The target is a DnaA C-terminal domain-containing protein from Filimonas, and the binder is a nanobody, numbered sequentially along its chain. All structures and binding effects described here are predictions, and nothing has been measured.

Target sequence: MANMLKRERGTFPANPDFEMWLVENKGNFALSSVAAVVCEALRVDIKHLRARDKPQWITDARQIYCYMARNLTNASYNEIAMRICRMHPSVISAERNIKDKIAIQDEIIVEKVNIVYSYFRRVEYANA

Starting nanobody: EVQLVESGGGLVQAGGSLRLSCVASGITGGMLMMAWYRQPPGNERDWVATIIFERPQYADSVKGRFTVSRDNAKNTLYLQMNSLEPEDTATYYCWDILREIWGQGTLVTVSS

Predicted starting complex, target first:
Amino acid sequence: MANMLKRERGTFPANPDFEMWLVENKGNFALSSVAAVVCEALRVDIKHLRARDKPQWITDARQIYCYMARNLTNASYNEIAMRICRMHPSVISAERNIKDKIAIQDEIIVEKVNIVYSYFRRVEYANA
Amino acid sequence: EVQLVESGGGLVQAGGSLRLSCVASGITGGMLMMAWYRQPPGNERDWVATIIFERPQYADSVKGRFTVSRDNAKNTLYLQMNSLEPEDTATYYCWDILREIWGQGTLVTVSS
């Protein structure tokens, strides 16, 4: 329902604040924190990210986890993959896919990324 | 320096209740992303409950019997444990997910 409000278009695309925030926060989050925030924000259980069954909403969450982990932590591709029971090429593919979808302003992915971003901002406010 | 200290453990009869506390010191924010784990004697640590933002989640083995809650004003995480069973015997740890810090643990022994 909130997505029907057209006057929020300026905050709907990959927010300029979000991209700057990613740069500023490289390495500032632990991998476990990224996993917890992404899963809570997108209403996905961590065990579903590890499962082989792949409905699209689980696949989106898994890929967004990979993307956020690459941008917010110093974890290696292998470390990120191991948390979700995958191999590191899956993380490379996921990172590229999410980056590409943000660049083309894919509405579904951008909306989910914005939700995840808002949850990270809540973590920051609680720690300030 | 941030520290987590658990308390409230002890010996209790099966069917009884205990309330565990985990007090954080040296933090400048809330305990927004927290978990309880337990380590039965001779075994690995098992997840018990998590509270992230406003939503608690529980392991199947404790659901309906245990309740996690948080008092941000006191920087305290709680685990209310009801209908305790001998299988609940373990050292209970709190875990700060964001800061990656474990508490020292508090021993719970449930006797028959």
């Amino acid at each position: 329902m909130a997505n029907m409000l057209k006057r929020e278009r300026g905050t709907f695309p990959a927010n300029p604040d979000f991209e700057m925030w990613l740069v500023e926060n490289k390495g500032n989050f632990a991998l476990s924190s990224v996993a917890a925030v992404v899963c809570e924000a997108l209403r996905v259980d961590i065990k579903h990210l590890r499962a082989r069954d792949k409905p699209q909403w689980i696949t989106d969450a898994r890929q967004i986890y990979c993307y956020m982990a690459r941008n917010l932590t110093n974890a290696s591709y292998n470390e990120i993959a191991m948390r979700i029971c995958r191999m590191h090429p899956s993380v490379i593919s996921a990172e590229r896919n999410i980056k590409d979808k943000i660049a083309i302003q894919d509405e579904i992915i951008v909306e989910k990324v914005n939700i995840v971003y808002s949850y990270f901002r809540r973590v920051e406010y609680a720690n300030a | 320096e941030v520290q987590l200290v658990e308390s409230g453990g002890g010996l209790v009869q099966a069917g009884g209740s205990l309330r565990l506390s985990c007090v954080a010191s040296g933090i400048t924010g809330g305990m927004l992303m927290m978990a309880w784990y337990r380590q039965p004697p001779g075994n690995e640590r098992d997840w018990v409950a998590t509270i992230i933002f406003e939503r608690p989640q529980y392991a199947d083995s404790v659901k309906g019997r245990f309740t996690v809650s948080r008092d941000n004003a006191k920087n305290t995480l709680y685990l209310q444990m009801n209908s305790l069973e001998p299988e609940d015997t373990a050292t209970y740890y709190c875990w700060d997910i964001l800061r990656e810090i474990w508490g020292q643990g508090t021993l719970v022994t449930v006797s028959s």

The nanobody sits against two helical stretches of the target, one around S33 to E40 and one around Y119 to N127. In CDR1, T28 and the backbone of G30 hydrogen-bond to the target backbone at N127 and A126, respectively. Its L32 rests on target A126, and its M33 on target S33 and V37.

In CDR2, I52 lies against target A36 and E40, and F53 against target E40, Y119, R122 and V123. Binder E54 and R55 form salt bridges with target R122 and E40, respectively. In CDR3, the backbone of I97 hydrogen-bonds to target S33, L98 meets target F29 and V123, R99 hydrogen-bonds to target N127, and E100 touches target A30.

Each mutant is made from, and compared with, the working design, meaning the best so far. Mutations always refer to the binder.

What happens with T28D/F53K/I97L?

The mutant is predicted to bind more weakly and is set aside. The model cannot place it reliably, so only the old contacts offer clues. Lysine replaces a ring that lay against target Y119 and V123, and may bring a positive charge near target R122. The residues that hydrogen-bonded to target N127 and S33 change too, so the blame cannot be assigned.

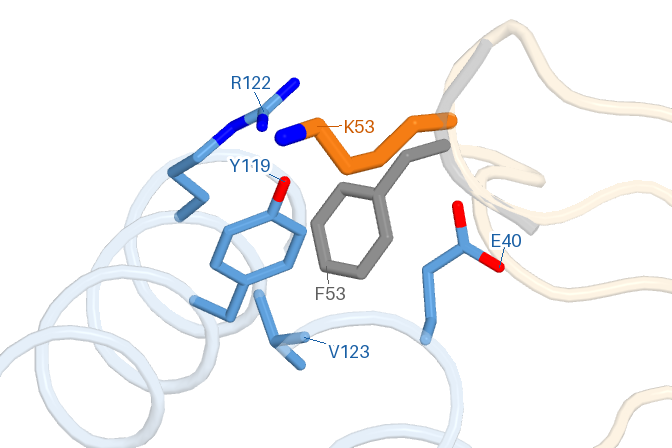
F53K is laid onto the earlier pose beside target E40, Y119, R122 and V123, with the old side chain gray, the new one orange and target residues blue. Here and below, any dashes link polar atoms that lie close in one sampled model; the text counts only contacts that most of the models share.

How does L32D/M33L/I52F fare?

Predicted binding is reduced, with no dependable pose, and the starting design stays. Aspartate puts a charge where leucine covered the methyl group of target A126, a plausible cost. M33L also reshapes the side chain over target V37, and I52F adds bulk by target A36 and E40. Their separate effects are hidden.

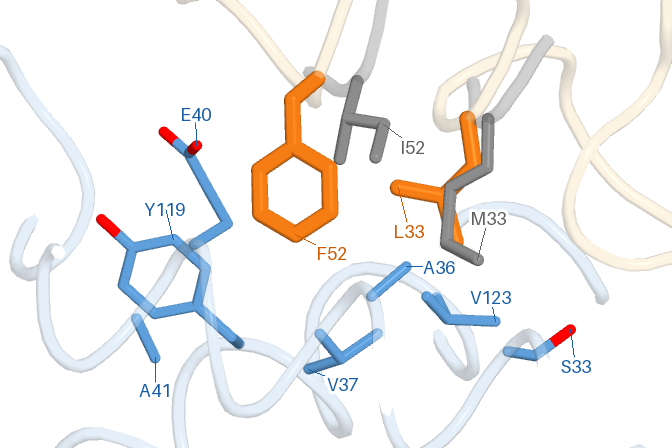
I52F and M33L are shown with target residues including S33, A36, V37 and E40.

What about L32F/R55K/I97V?

This is a poorer predicted binder, and it is dropped without a trustworthy pose. The mutations look mild, but each alters a contact residue. Phenylalanine needs more room by target A126, and valine trims the residue by target S33. Lysine keeps its charge but lacks the forked guanidinium group with which arginine can grip target E40.

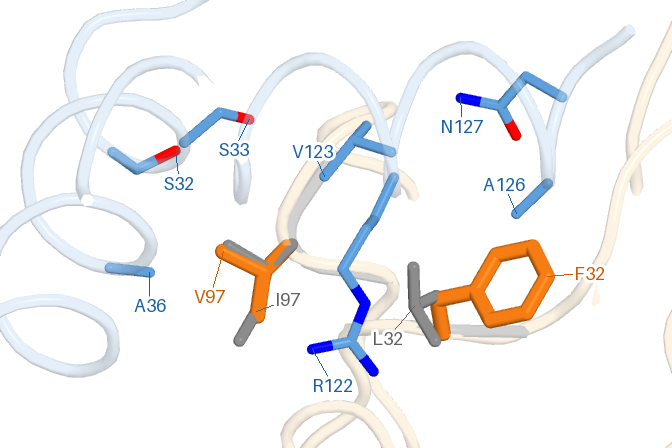
L32F and I97V are overlaid on the earlier pose near target S32, S33, A126 and N127.

What does F53I/R99E/E100Y do?

It is predicted to destabilize the complex and is not kept. Its placement is uncertain, though isoleucine probably cannot cover the patch around target Y119 and V123 as a flat ring does. In CDR3, the arginine that hydrogen-bonded to target N127 becomes acidic, while the glutamate by target A30 becomes a bulky aromatic.

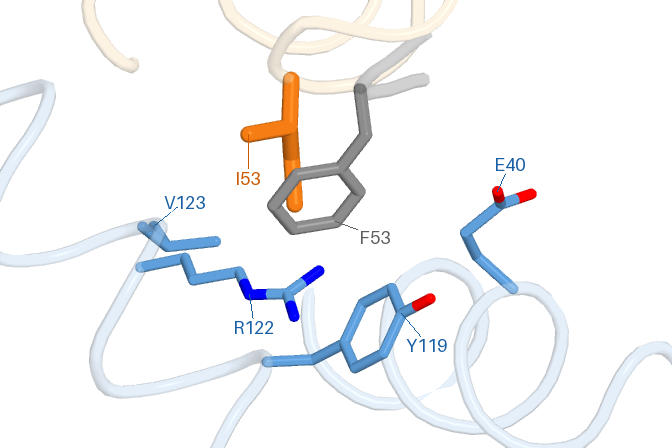
F53I appears with target E40, Y119, R122 and V123.

And T28K/I52V/F53Q?

By the model, this mutant is less likely to bind, so the working design stands. No clear pose emerges. Valine and glutamine both offer less nonpolar surface to the region around target A36, Y119 and V123, which may matter. Lysine also removes the threonine hydroxyl beside the backbone of target N127.

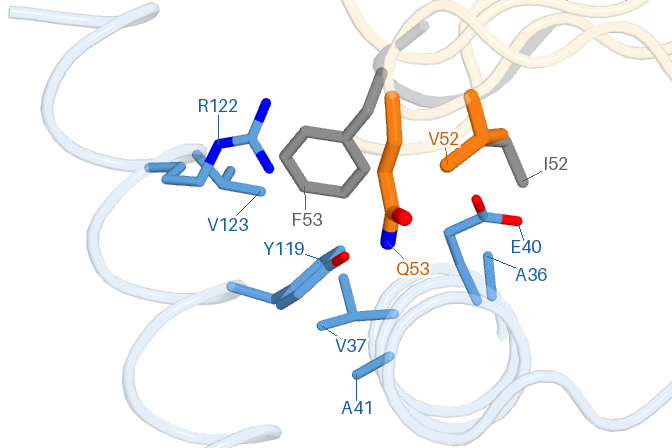
F53Q and I52V are placed on the earlier pose among target A36, E40, Y119, R122 and V123.

What comes of G29F alone?

Predicted binding is essentially unchanged, and the mutation is not adopted. Glycine at this CDR1 position only grazes target A126 and N127, and phenylalanine does the same. The ring apparently finds room at the rim but nothing useful to cover.

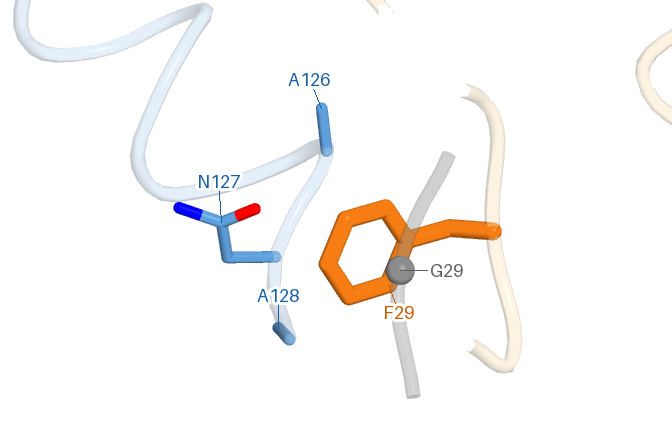
G29F is shown near target A126, N127 and A128.

How does the model treat G30I/E54W/R55K?

It predicts weaker binding and offers no reliable pose, so the mutant is discarded. The backbone of G30 hydrogen-bonded to target A126, and a branched side chain may crowd that close approach. Tryptophan cannot make the salt bridge to target R122, and lysine alters the one to target E40. Any of these could contribute.

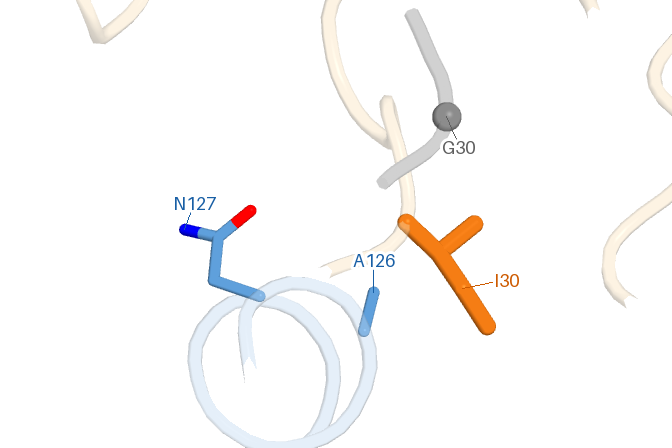
G30I is drawn beside target A126 and N127.

What follows from G29F/T50S/E100D?

Predicted binding is improved, and this mutant becomes the working design. Neither binder F29 nor S50, in CDR2, holds a steady contact with the target. The shorter D100 gives up the glutamate's contact with target A30 and just brushes target S32, while the unchanged binder W95 now lies against that same serine.

A small resettling of CDR3 may explain the gain. G29F did little alone, which points toward the other mutations or the combination, but neither is isolated.

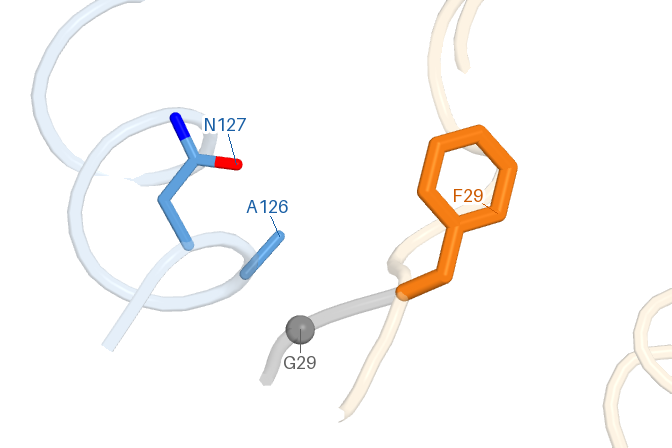
G29F is pictured with target A126 and N127.

What does I97L do by itself?

The mutant is a poorer predicted binder and is passed over. In the working design, I97 rests on target S32 and hydrogen-bonds to it through the backbone. Leucine loses that packing and bonds to target S33 instead, and binder R99 loses its hydrogen bond to target N127. Although the two side chains are isomers, moving the branch away from the backbone seems to change how CDR3 sits.

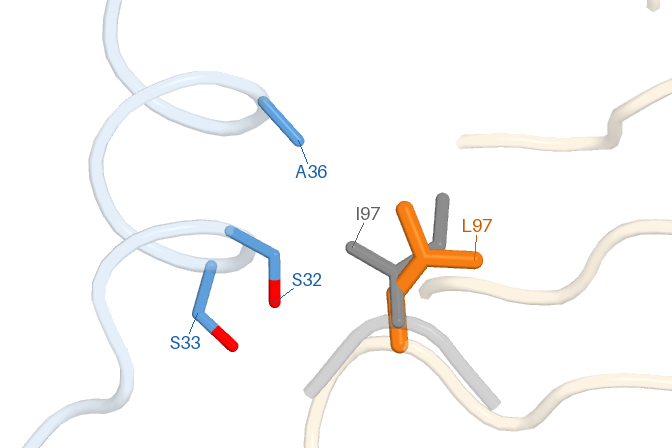
I97L is shown against target S32, S33 and A36.

Where does I52L/Q57Y/I97V lead?

Predicted binding is greatly reduced, leaving no credible pose, and the working design is retained. Binder I52 lay against target E40, which Q57 only skimmed, so leucine and tyrosine change the shapes around that glutamate. Valine keeps isoleucine's branching at position 97 but offers target S32 less surface. The old contacts do not explain so large a loss.

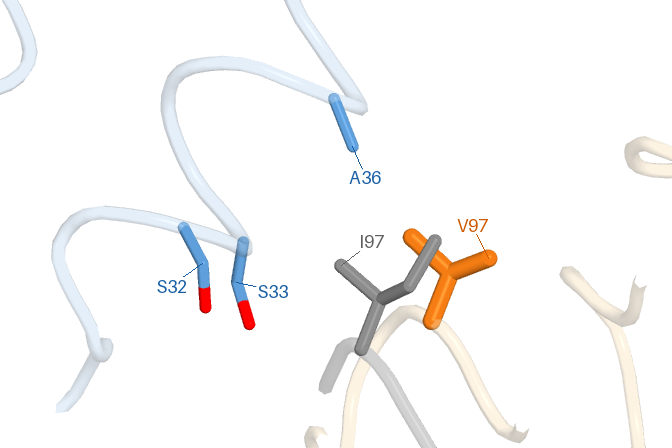
I97V appears alongside target S32, S33 and A36.

What is the effect of D100V?

It is predicted to destabilize the complex severely and is rejected. The aspartate had only a glancing contact with target S32, yet with valine the model finds no convincing pose. The contacts do not account for this. Perhaps the acidic side chain supports the shape of CDR3 or suits the surrounding charges.

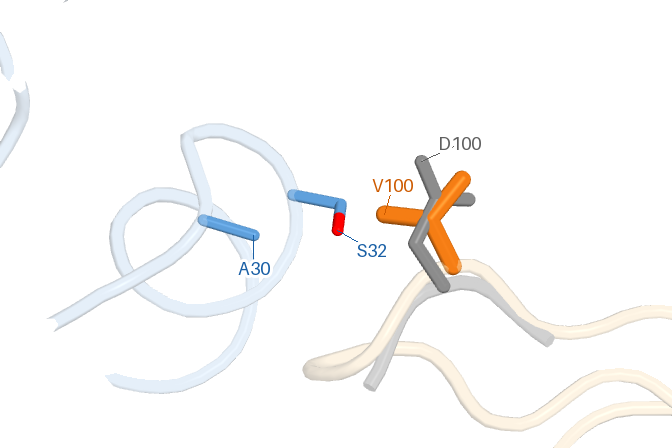
D100V is laid onto the earlier pose near target A30 and S32.

How about F53H/L98I/R99K?

This mutant is far less likely to bind, by the model, and goes no further. With no settled pose, the reasons are guesses. Histidine gives target Y119 and V123 a smaller, more polar ring. Isoleucine changes the shape that met target F29 and V123, and lysine may not reach target N127 as arginine did.

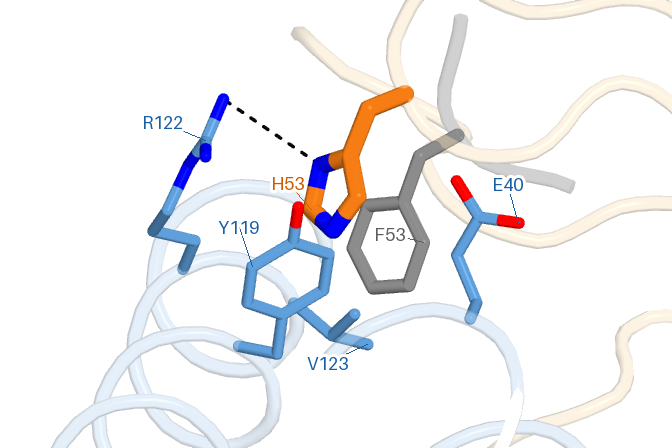
F53H is drawn with target E40, Y119, R122 and V123.

What results from R55K/W95E/I97L?

Much weaker binding is predicted, with no reliable placement, and the mutant is abandoned. W95E trades a broad ring against target S32 for a charged side chain, while R55K alters the partner of target E40. I97L was already unfavorable alone, so it probably accounts for part of the loss.

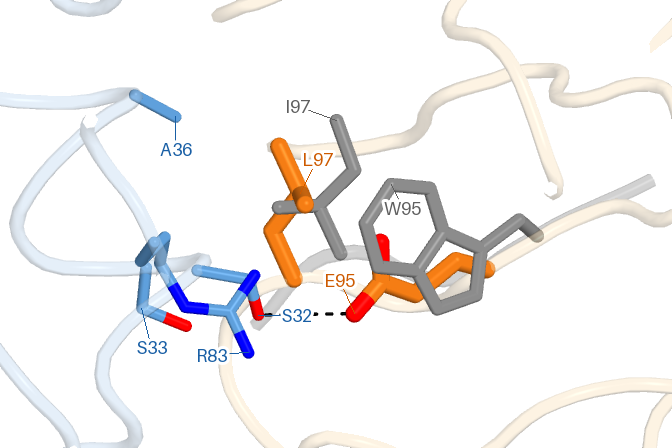
I97L and W95E are shown with target S32, S33, A36 and R83.

What happens under F53M/R55T/L98H?

The result is a much poorer predicted binder that cannot be posed with confidence, and it is left behind. Threonine cannot form the salt bridge to target E40. Methionine removes the ring beside target Y119, and histidine brings polar atoms to target F29 and V123. Charge pairing and nonpolar packing probably both suffer.

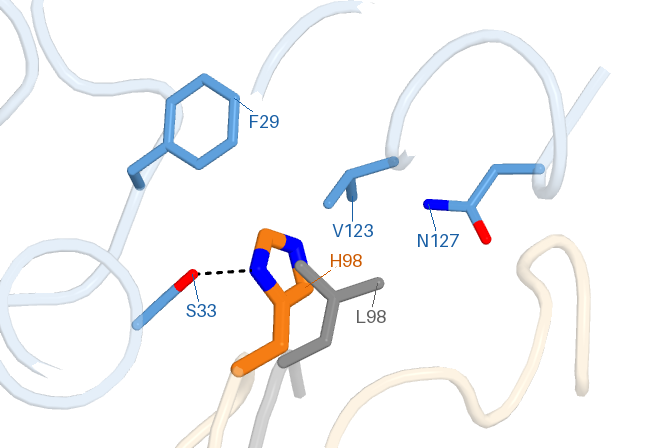
L98H is pictured among target F29, S33, V123 and N127.

How does R55L/W95Y/D100G turn out?

Predicted binding falls sharply, the pose is unresolved, and the working design holds. Leucine removes a positive charge near target R43, which could ease repulsion, but also sacrifices the salt bridge to target E40. Tyrosine offers target S32 a smaller ring, and glycine may loosen CDR3. Any relief is apparently outweighed.

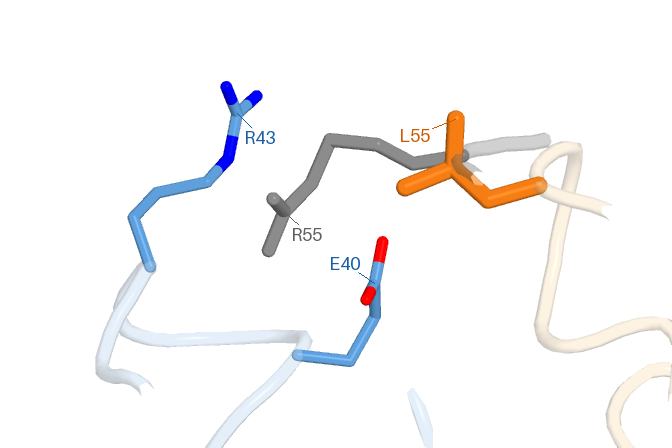
R55L is shown beside target E40 and R43.

And what of G30F/F53V/L98A?

The mutant is predicted to bind far more weakly and is not carried forward. It has no dependable pose. Valine and alanine shrink the side chains that met target V123 and its neighbors, probably leaving that nonpolar patch poorly covered. Phenylalanine also adds bulk where glycine just touched target A126.

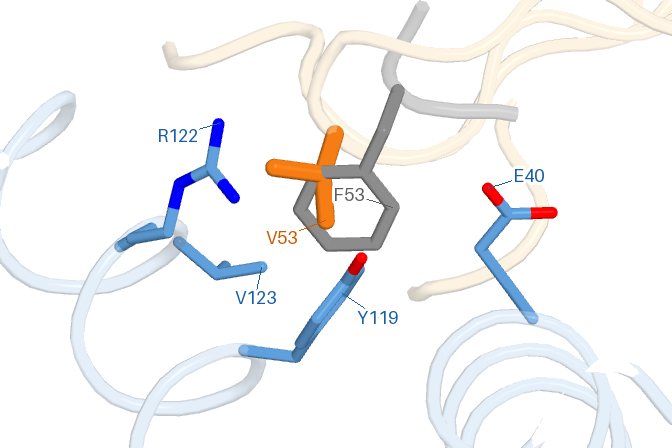
F53V appears with target E40, Y119, R122 and V123.

What does M31K change?

It is predicted to stabilize the complex substantially and joins the working design. Methionine at this CDR1 position had no lasting contact, whereas lysine lies against target A126 and N127 and makes a backbone hydrogen bond to N127. Binder M33 also gains a contact with target V123.

The improvement comes even though binder E54 loses its salt bridge to target R122 and binder R99 its hydrogen bond to target N127. A closer seating of CDR1 may be worth more than those polar links. Lysine's charge might also suit the nearby C terminus of the target, though no salt bridge appears.

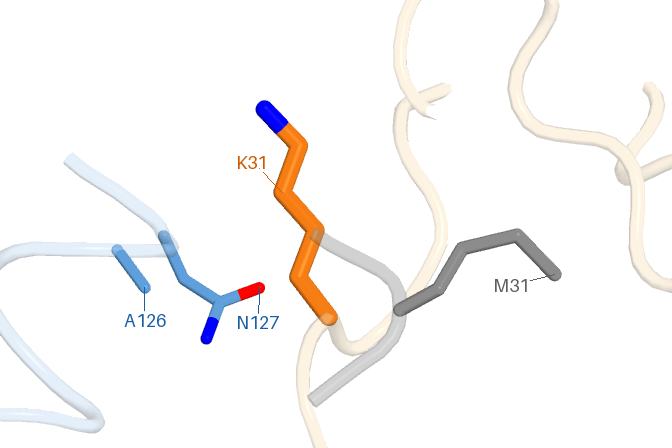
M31K is drawn next to target A126 and N127.

What is the outcome of G30S/I52F/P56I?

This mutant is predicted to bind more tightly and becomes the working design. Where isoleucine met only target E40, F52 spreads across target A36, V37, E40 and Y119, bridging the two helical stretches. Neither S30 nor I56 has a steady contact. Binder W95 gains packing against target S33 and A36, and binder R55 against target R43. Meanwhile, binder K31 loses its hydrogen bond to target N127, binder M33 leaves target S33, and binder F53 leaves target V37.

The new ring is the most visible explanation, but it is not isolated, and removing a proline could also reshape CDR2. I52F was earlier part of a poorer predicted binder, with L32D and M33L, so its companions or the background evidently matter.

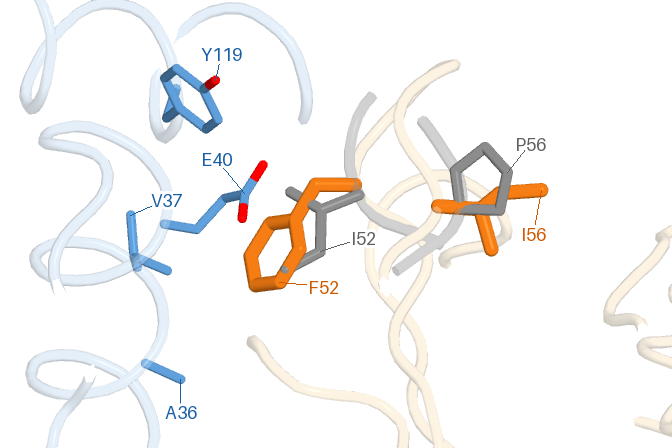
I52F and P56I are shown with target A36, V37, E40 and Y119, the old binder laid onto the new pose.

This last mutant is the best design overall. It carries G29F/G30S/M31K/T50S/I52F/P56I/E100D, has a confidently modelled interface, and is a far better predicted binder than the start.

Final nanobody: EVQLVESGGGLVQAGGSLRLSCVASGITFSKLMMAWYRQPPGNERDWVASIFFERIQYADSVKGRFTVSRDNAKNTLYLQMNSLEPEDTATYYCWDILRDIWGQGTLVTVSS

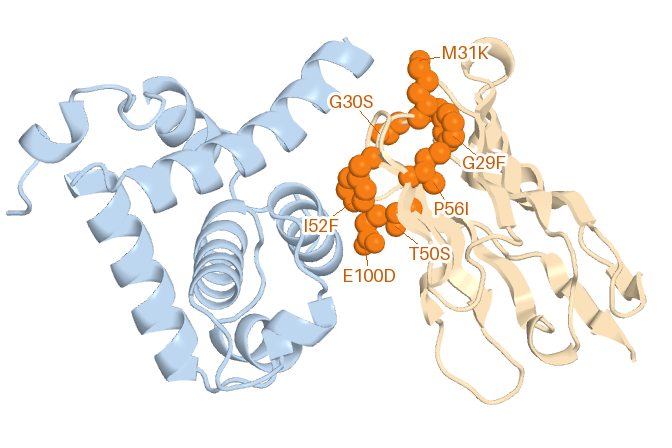
The whole final complex shows the target in pale blue, the binder in pale orange and the side chains that differ from the start as orange spheres.

The predictions favor broad nonpolar cover for target A36, V37, Y119 and V123, supplied by aromatic rings at binder positions 52 and 53 and methionine at 33. Leucine at 98 extends that cover to target F29 and F120. Tryptophan at 95 lies along target S32, S33 and A36, next to an isoleucine at 97 whose backbone hydrogen-bonds to target S33. Arginine at 55 pairs with target E40, despite the like charge of target R43 nearby.

At the edges, the model favors keeping aspartate at binder position 100, by target A30, and lysine at 31. That lysine gives a large predicted gain alone, although it is not among the final design's main contacts. The polar links from binder E54 and R99 appear dispensable.

The clearest things to avoid are leucine at 97 and valine at 100, each of which reduces predicted binding by itself. Replacing binder F53, R55, W95 or L98, or putting a bulky residue at 30, also accompanies weaker predicted binding every time, but only in combined mutants, so those warnings are less certain.